Minibinder design against a BON domain-containing protein from Betaproteobacteria

The target is a BON domain-containing protein from Betaproteobacteria, and the binder is a 93-residue helical minibinder. Every structure and every outcome on this page is computed; no measured affinity backs any of them.

Target sequence: MKKTSLILLCSVFLFTACSTTPGQEAKAPSDPKLTGVALAAAVKGSLDNDLALQKFNLKVKAKDADVTIEGAVDEGEQIALAGMIAEKVKGVRYVDNKIDAKN

Starting design: PSSSDIKELKEILDIAREALRTGEVKEAKRILEVRIEALIEVLEQDPSDKAINAVDALERVMIIVLALGSTGNDEKHLKFMIKKLKKIIKALQ

The two are predicted to dock like this:
Amino acid sequence: MKKTSLILLCSVFLFTACSTTPGQEAKAPSDPKLTGVALAAAVKGSLDNDLALQKFNLKVKAKDADVTIEGAVDEGEQIALAGMIAEKVKGVRYVDNKIDAKN
Amino acid sequence: PSSSDIKELKEILDIAREALRTGEVKEAKRILEVRIEALIEVLEQDPSDKAINAVDALERVMIIVLALGSTGNDEKHLKFMIKKLKKIIKALQ
Repeated sequence: MKKTSLILLCSVFLFTACSTTPGQEAKAPSDPKLTGVALAAAVKGSLDNDLALQKFNLKVKAKDADVTIEGAVDEGEQIALAGMIAEKVKGVRYVDNKIDAKN
Repeated sequence: PSSSDIKELKEILDIAREALRTGEVKEAKRILEVRIEALIEVLEQDPSDKAINAVDALERVMIIVLALGSTGNDEKHLKFMIKKLKKIIKALQ
């Protein structure tokens, strides 16, 4: 009774706690900083969620906490917007904004 | 748009050019935010197609101004801003 009940309760509560409250951060809960791939994916997601920028399918690379954005947009303010969006992503230290525009 | 609106645009352009030349971006950003917003408010009272188009273009310039002083790229941003301001001035003349 005592050994089996205690082990089962601990396992169930640990899984529930991990998935319910901090689940928003579960993908990187124990890593003190995002890796390049995970950070690039987060930045890419933010750019693709922006209605003005999603059509450009901008490319994102990251090395440690330094992000590079590449691609082409229509107007110079779209370059600025992409940089500001990327800078606000948690874990980004520096944005190398290599996006080009003719206008 | 009036001759005073075009004069204000030329002064805004000069502020952007000076910021590009000196690299002094923080004060230029502050001044540009205030003056461009004030000019947009003035031009919003003008129903002409030229003023409507100028407001739209100035709102896009403001996006660039807000990016100044962040991580890198101030020179690139100022160059695009100057290019847009020149186009707005040309369209109003």

In its modelled pose, the starting design meets the target through its third and fourth helices and the loop between them. On helix 3, the binder's Arg60 forms a salt bridge with the target's Glu77, Ile63 and Ile64 lie against Glu77 and Gly76, and Ala67 fits against Ala80 and Met84. In the loop, Ser70 and Thr71 hydrogen-bond to Glu87. On helix 4, Phe80 sits among Gly76, Ile79, Ala101 and Asn103, and His77 touches Ile79 and Ala80. Asn73 touches Asn97, Lys76 and Lys83 reach backbone groups of the target's C-terminal stretch, and Lys84 pairs with Glu75 and Glu77. Each round below mutates the best design so far and is compared with it.

Round 1 makes Ala67Asp + Phe80Tyr. Predicted binding is reduced, and the starting design stays in place. Ala67 is a small contact on Ala80 and Met84, while Phe80 fills a mostly nonpolar spot. The variant has no reliably modelled pose, so its new contacts cannot be read. A likely reason is that both mutations bring polar groups to places where the old side chains made nonpolar contact.

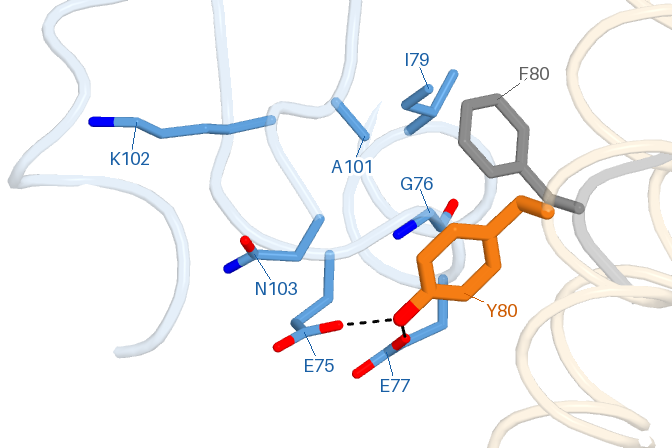
Close-up of Phe80Tyr with the target's Gly76, Ile79, Ala101 and Asn103 among the residues drawn; old side chain gray, new one orange, target blue. The close-ups each come from a single predicted structure, whose polar contacts are dashed; the description keeps to bonds found in a majority of the models.

Round 2 makes Ala67Phe + Thr71Pro + Phe80Met on the starting design. Predicted affinity falls sharply, and the mutations are dropped. Thr71 had hydrogen-bonded to Glu87 and touched Tyr94. Again the model offers no trustworthy placement. Proline has no hydroxyl with which to replace threonine's, which may contribute, but the three changes cannot be separated.

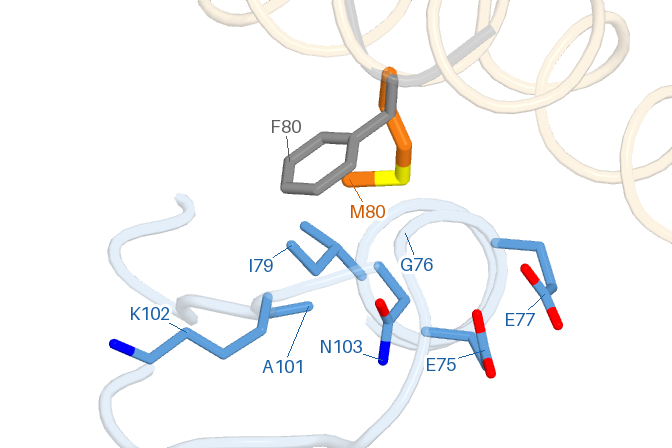
Close-up of Phe80Met, laid onto the earlier design's pose, near the target's Gly76, Ile79, Ala101 and Asn103.

Round 3 tries Arg60Asn + Lys76Val + Lys84Arg. The combination is predicted to be strongly harmful, so the starting design is kept. Before the change, Arg60 and Lys84 pair with acidic residues, Glu77 for the first and Glu75 and Glu77 for the second, while Lys76 hydrogen-bonds to the backbone of Asn97 and Ile99. The pose is lost in the prediction. Two of the three mutations remove a positive charge, which probably suits this acidic edge badly.

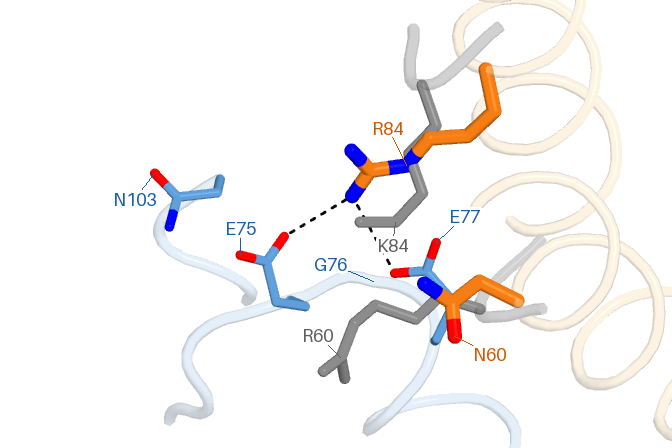
Close-up of Lys84Arg and Arg60Asn beside the target's Glu75, Gly76, Glu77 and Asn103.

Round 4 makes Gly69Asn + Lys87Arg. Predicted binding is improved, and both mutations are carried forward. Residue 69, in the loop, has no steady target contact before or after. On helix 4, Lys87 only grazes Asn103, and Arg87 grazes Glu75 as well. Nearby, Thr71 gains contact with Val95 but loses its backbone hydrogen bond to Glu87. A positive side chain near Glu75 is chemically sensible, yet these light contacts do not fully explain the gain or say which mutation earns it.

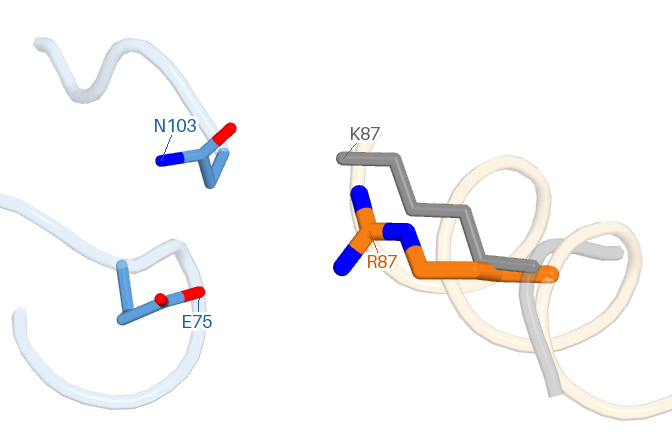
Close-up of Lys87Arg with the target's Glu75 and Asn103.

Round 5 puts three valines on the new best design: Leu66Val + Ser70Val + Thr71Val. It underperforms by a wide margin in silico and is set aside. This time the pose holds. Position 66 still only skims Met84. Val70 now lies against Met84 and Glu87, and Val71 touches Gly83, Met84, Val95 and Asn97, but the side-chain hydrogen bonds from Ser70 and Thr71 to Glu87 are gone. Asn73 and His77 also lose contacts, with Asn97 and Ile79. More nonpolar contact seems not to repay the lost polar partners of a charged glutamate.

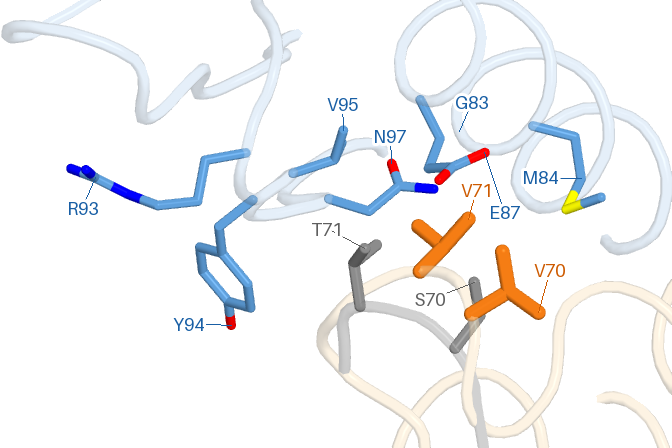
Close-up of Thr71Val and Ser70Val near the target's Met84, Glu87, Tyr94, Val95 and Asn97.

Round 6 makes Ile63Glu + Lys76Ile + Phe80Gln. Predicted affinity decreases greatly, and the best design so far remains that of round 4. There, Ile63 rests on Glu77, Phe80 keeps its nonpolar neighbors, and Lys76 has a salt bridge with Asp100 besides its backbone hydrogen bonds. None of the replacements can be placed with confidence. Charge offers a plausible reason: Glu63 would put a negative group by Glu77, and Ile76 would leave Asp100 unpaired.

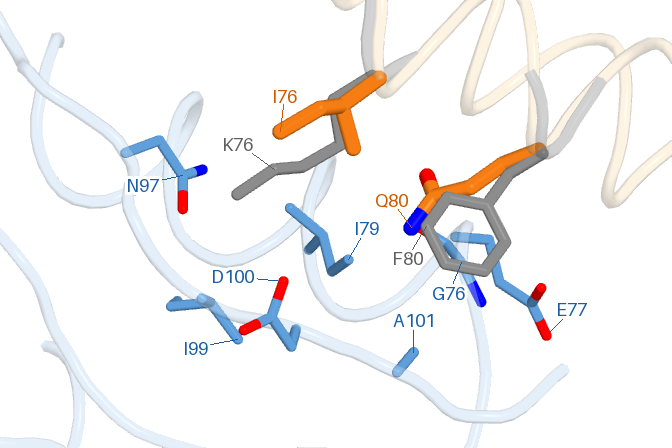
Close-up of Phe80Gln and Lys76Ile, laid onto the earlier design's pose, near the target's Gly76, Ile79, Asn97, Ile99 and Asp100.

Round 7 makes Arg60Leu + Lys76Arg. Predicted binding is much reduced, and neither mutation is kept. Leu60 cannot form the salt bridge that Arg60 makes with Glu77, which may account for part of the loss. Arg76 keeps the positive charge, so charge alone does not show whether it hurts. No dependable pose is available to settle the matter.

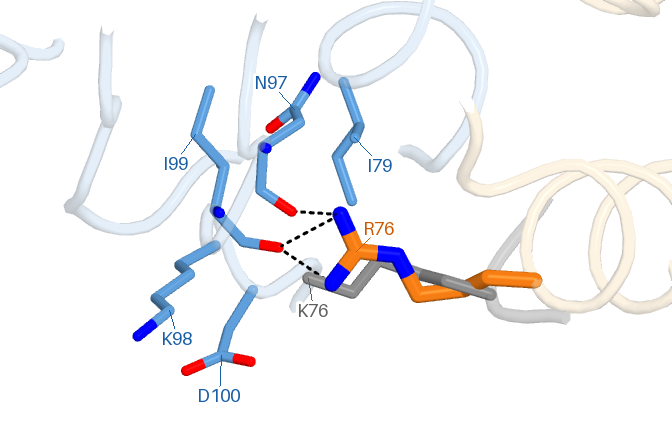
Close-up of Lys76Arg with the target's Ile79, Asn97, Ile99 and Asp100.

Round 8 makes Gly72Ala + Lys84Arg. The pair is predicted to be very harmful, and the best design so far is unchanged. Gly72, at the start of helix 4, has no steady target contact; Lys84 bridges to Glu75 and Glu77. Arginine retains that charge and alanine adds only a methyl group, so the contacts do not explain the size of the drop, and the variant's pose is too uncertain to help.

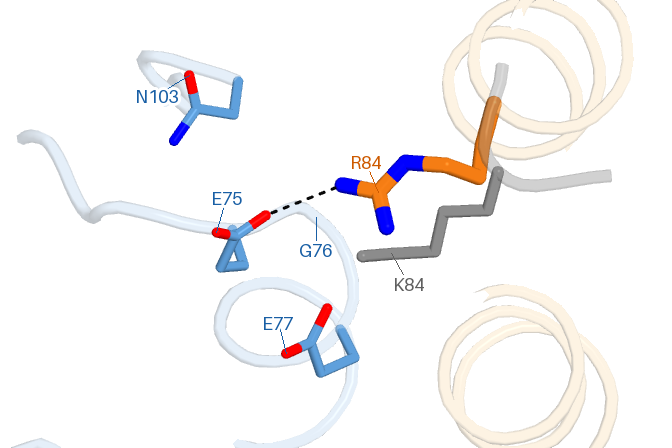
Close-up of Lys84Arg with the target's Glu75, Gly76, Glu77 and Asn103.

Round 9 makes Ile63Val + Ala67Leu + Lys84Tyr. It falls far behind in silico and is discarded. Val63 is a mild trim of a side chain that touches Glu77, Leu67 is a larger group facing Ala80 and Met84, and Tyr84 is neutral where lysine had paired with two glutamates. Losing that charge is a reasonable suspect, though the pose cannot be trusted and the mutations were made together.

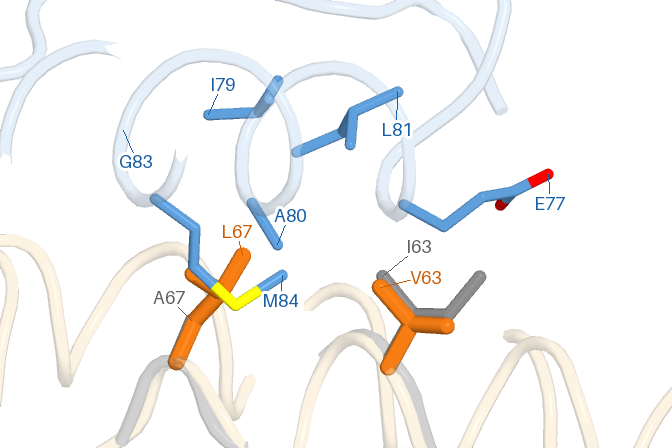
Close-up of Ile63Val and Ala67Leu, laid onto the earlier design's pose, near the target's Glu77, Ala80 and Met84.

Round 10 makes Arg60Ile + Ile64Val + Thr71Leu. Predicted affinity drops heavily, and the design from round 4 still stands. The old residues gave a salt bridge to Glu77, nonpolar contact with Gly76 and Glu77, and a hydrogen bond to Glu87. Isoleucine and leucine can supply neither of the polar interactions, a likely cost beside two glutamates. The new arrangement has no clear modelled pose.

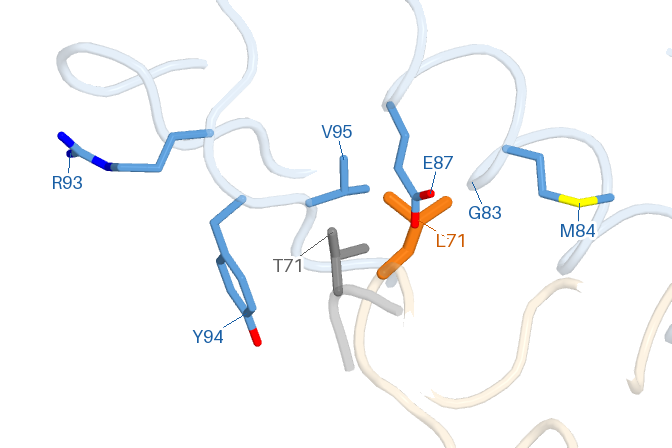
Close-up of Thr71Leu, laid onto the earlier design's pose, near the target's Met84, Glu87, Tyr94 and Val95.

Round 11 makes Ile63Leu + Lys76Glu + Lys84Pro. The result is predicted to be severely harmful, and nothing is carried forward. Lys76 pairs with Asp100 and Lys84 with Glu75 and Glu77. Glu76 would set like charges together, and Pro84 gives up the second positive group, so lost charge pairing is the probable problem. Leu63 is a gentle change whose own effect stays hidden, as does the variant's pose.

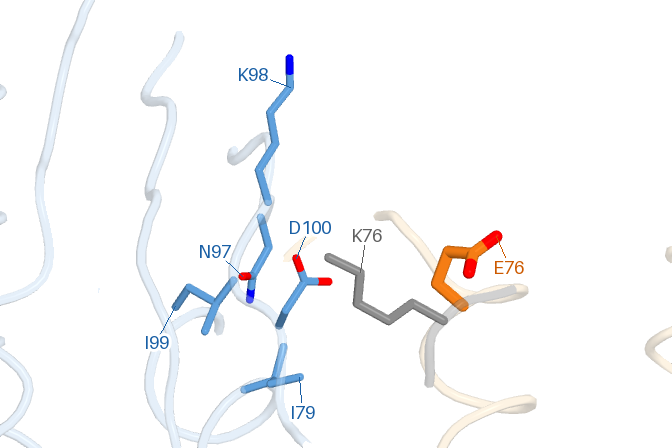
Close-up of Lys76Glu, laid onto the earlier design's pose, near the target's Ile79, Asn97, Ile99 and Asp100.

Round 12 makes Asn73Met + Phe80Tyr + Lys83Glu, all on helix 4. Predicted binding is greatly reduced, so the best design so far is retained. Asn73 and Lys83 had hydrogen-bonded through their side chains to the backbone of Asn97 and Lys102. Methionine is a poor substitute for asparagine's polar group, a likely part of the loss. Phe80Tyr is again in a losing set, but never alone, and the pose is again unresolved.

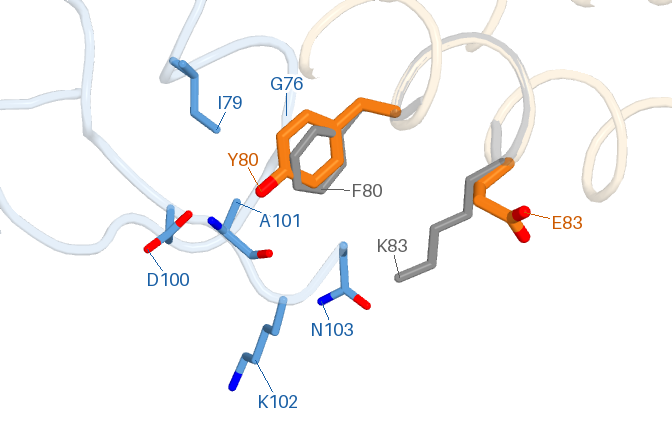
Close-up of Phe80Tyr and Lys83Glu, laid onto the earlier design's pose, near the target's Ile79, Ala101, Lys102 and Asn103.

Round 13 makes Ile63Phe + Ile64Gln + Thr71Tyr. Predicted affinity plunges, and the mutations are left behind. Ile63 and Ile64 provide compact nonpolar contact around Gly76 and Glu77. Phenylalanine is bulkier and glutamine is polar, so the fit there probably suffers. Tyr71 keeps a hydroxyl on a much larger side chain, but with no credible pose its role is unclear.

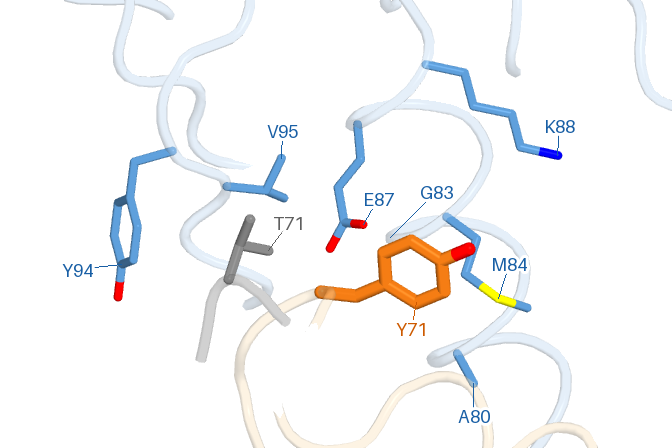
Close-up of Thr71Tyr, laid onto the earlier design's pose, near the target's Met84, Glu87, Tyr94 and Val95.

Round 14 makes Ile64Pro + Ala67Phe + Ser70Asn. The trio is outperformed by a wide margin in silico, and the best design so far holds. Proline generally disrupts a helix, and position 64 lies within helix 3, which is a likely source of trouble. Phe67 is also far larger than the alanine beside Ala80 and Met84. Asn70 remains polar, but no reliable pose shows whether it still reaches Glu87.

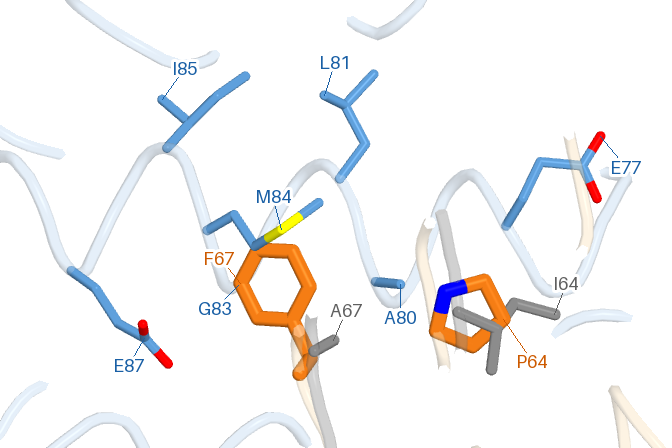
Close-up of Ala67Phe and Ile64Pro, laid onto the earlier design's pose, near the target's Glu77, Ala80, Met84 and Glu87.

Round 15 makes Lys84Arg + Arg87Ser. Predicted binding is far weaker, and Arg87 stays. Serine removes the positive charge that had grazed Glu75, a plausible contribution. Lys84Arg preserves charge, so its share is uncertain, and the model yields no dependable contacts.

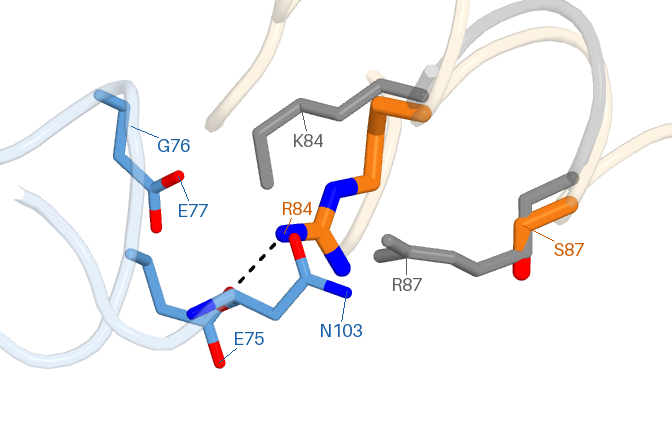
Close-up of Lys84Arg and Arg87Ser with the target's Glu75, Gly76, Glu77 and Asn103.

Round 16 makes Leu66Phe + Lys84Arg. It is predicted to be strongly harmful and is not adopted. Leu66 only brushes Met84, and Arg84 could in principle still pair with the glutamates. The contacts therefore give no clear reason for so large a fall, and the pose is unresolved.

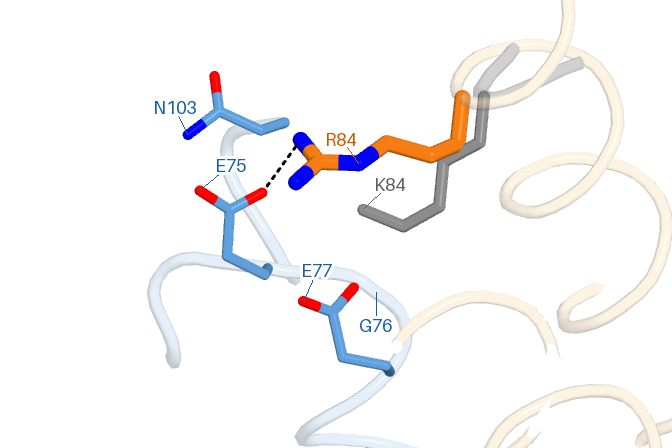
Close-up of Lys84Arg near the target's Glu75, Gly76, Glu77 and Asn103.

Round 17 makes Glu24Asp + Lys26Arg + Ser70Gly. Predicted affinity rises strongly, and all three mutations are carried forward. Positions 24 and 26 have no steady target contact, and both keep their charge. Gly70 gives up serine's hydrogen bond to Glu87, but Asn69 next door now makes one, while Thr71 loses contact with Glu87 and Val95. The new bond may offset the lost one; the contacts do not account for the whole gain, nor divide it among the mutations.

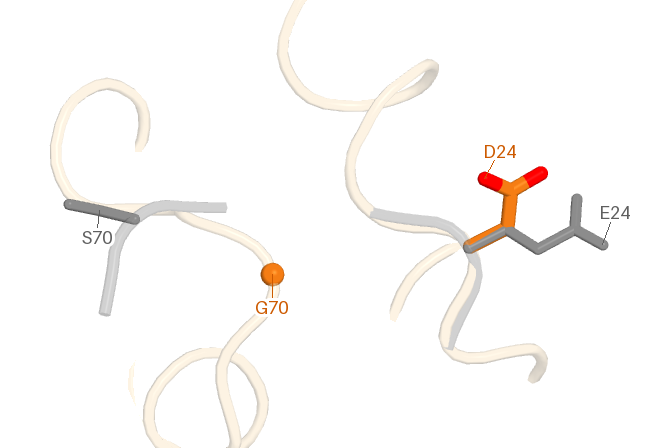
Close-up of Ser70Gly and Glu24Asp, with the old binder laid onto the new pose; no target residue is close enough to be drawn.

Round 18 makes Leu66Phe + Thr71Pro + His77Tyr on that design. Predicted binding is much reduced, and the mutations are rejected. The pose is readable: Phe66 lies against Met84, Pro71 swaps Tyr94 for Glu87, and Tyr77 keeps Ile79 and Ala80 while adding a hydrogen bond to Asn97. Against this, Asn69 loses its hydrogen bond to Glu87, Phe80 its contact with Asn103, and Lys83 its hydrogen bond to the backbone of Lys102. The lost polar contacts probably outweigh the new ones.

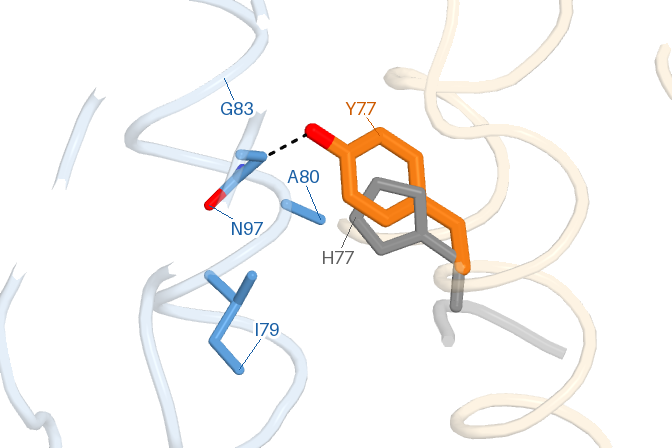
Close-up of His77Tyr with the target's Ile79, Ala80, Gly83 and Asn97.

The overall best is the round 17 design, which carries Glu24Asp, Lys26Arg, Gly69Asn, Ser70Gly and Lys87Arg and is predicted to bind far better than the start.

Final design: PSSSDIKELKEILDIAREALRTGDVREAKRILEVRIEALIEVLEQDPSDKAINAVDALERVMIIVLALNGTGNDEKHLKFMIKKLKRIIKALQ

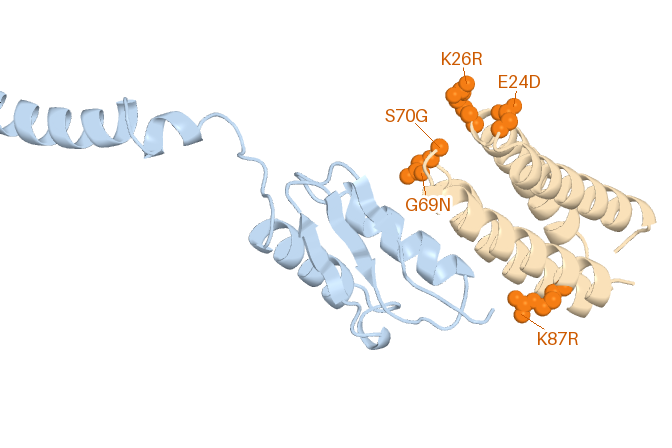
The whole final complex, target pale blue and binder pale orange, with the side chains that differ from the start as orange spheres.

What does this target want from a binder? The predictions favor positive charge facing Glu75 and Glu77: Arg60 and Lys84 carry it, with Arg87 in a lighter role. Every set that replaces Arg60 or Lys84 loses, even when Lys84 becomes arginine, so keeping the original residues is the safer choice. Ile63 and Ile64 supply compact nonpolar contact by Gly76 and Glu77. Ala67 is best left small and nonpolar beside Ala80 and Met84, and Phe80 aromatic without an added hydroxyl. Along the C-terminal stretch, Asn73, Lys76 and Lys83 offer polar side chains to the target's backbone, and His77 covers Ile79 and Ala80. Near Glu87, the favored loop has Asn69, Gly70 and Thr71.

The predictions argue against acidic residues near the target's glutamates and Asp100, greasy replacements for the loop's polar groups, and proline within the contacting helices. These lessons keep their doubt: every round combined mutations, so no single one has been shown to help or hurt by itself.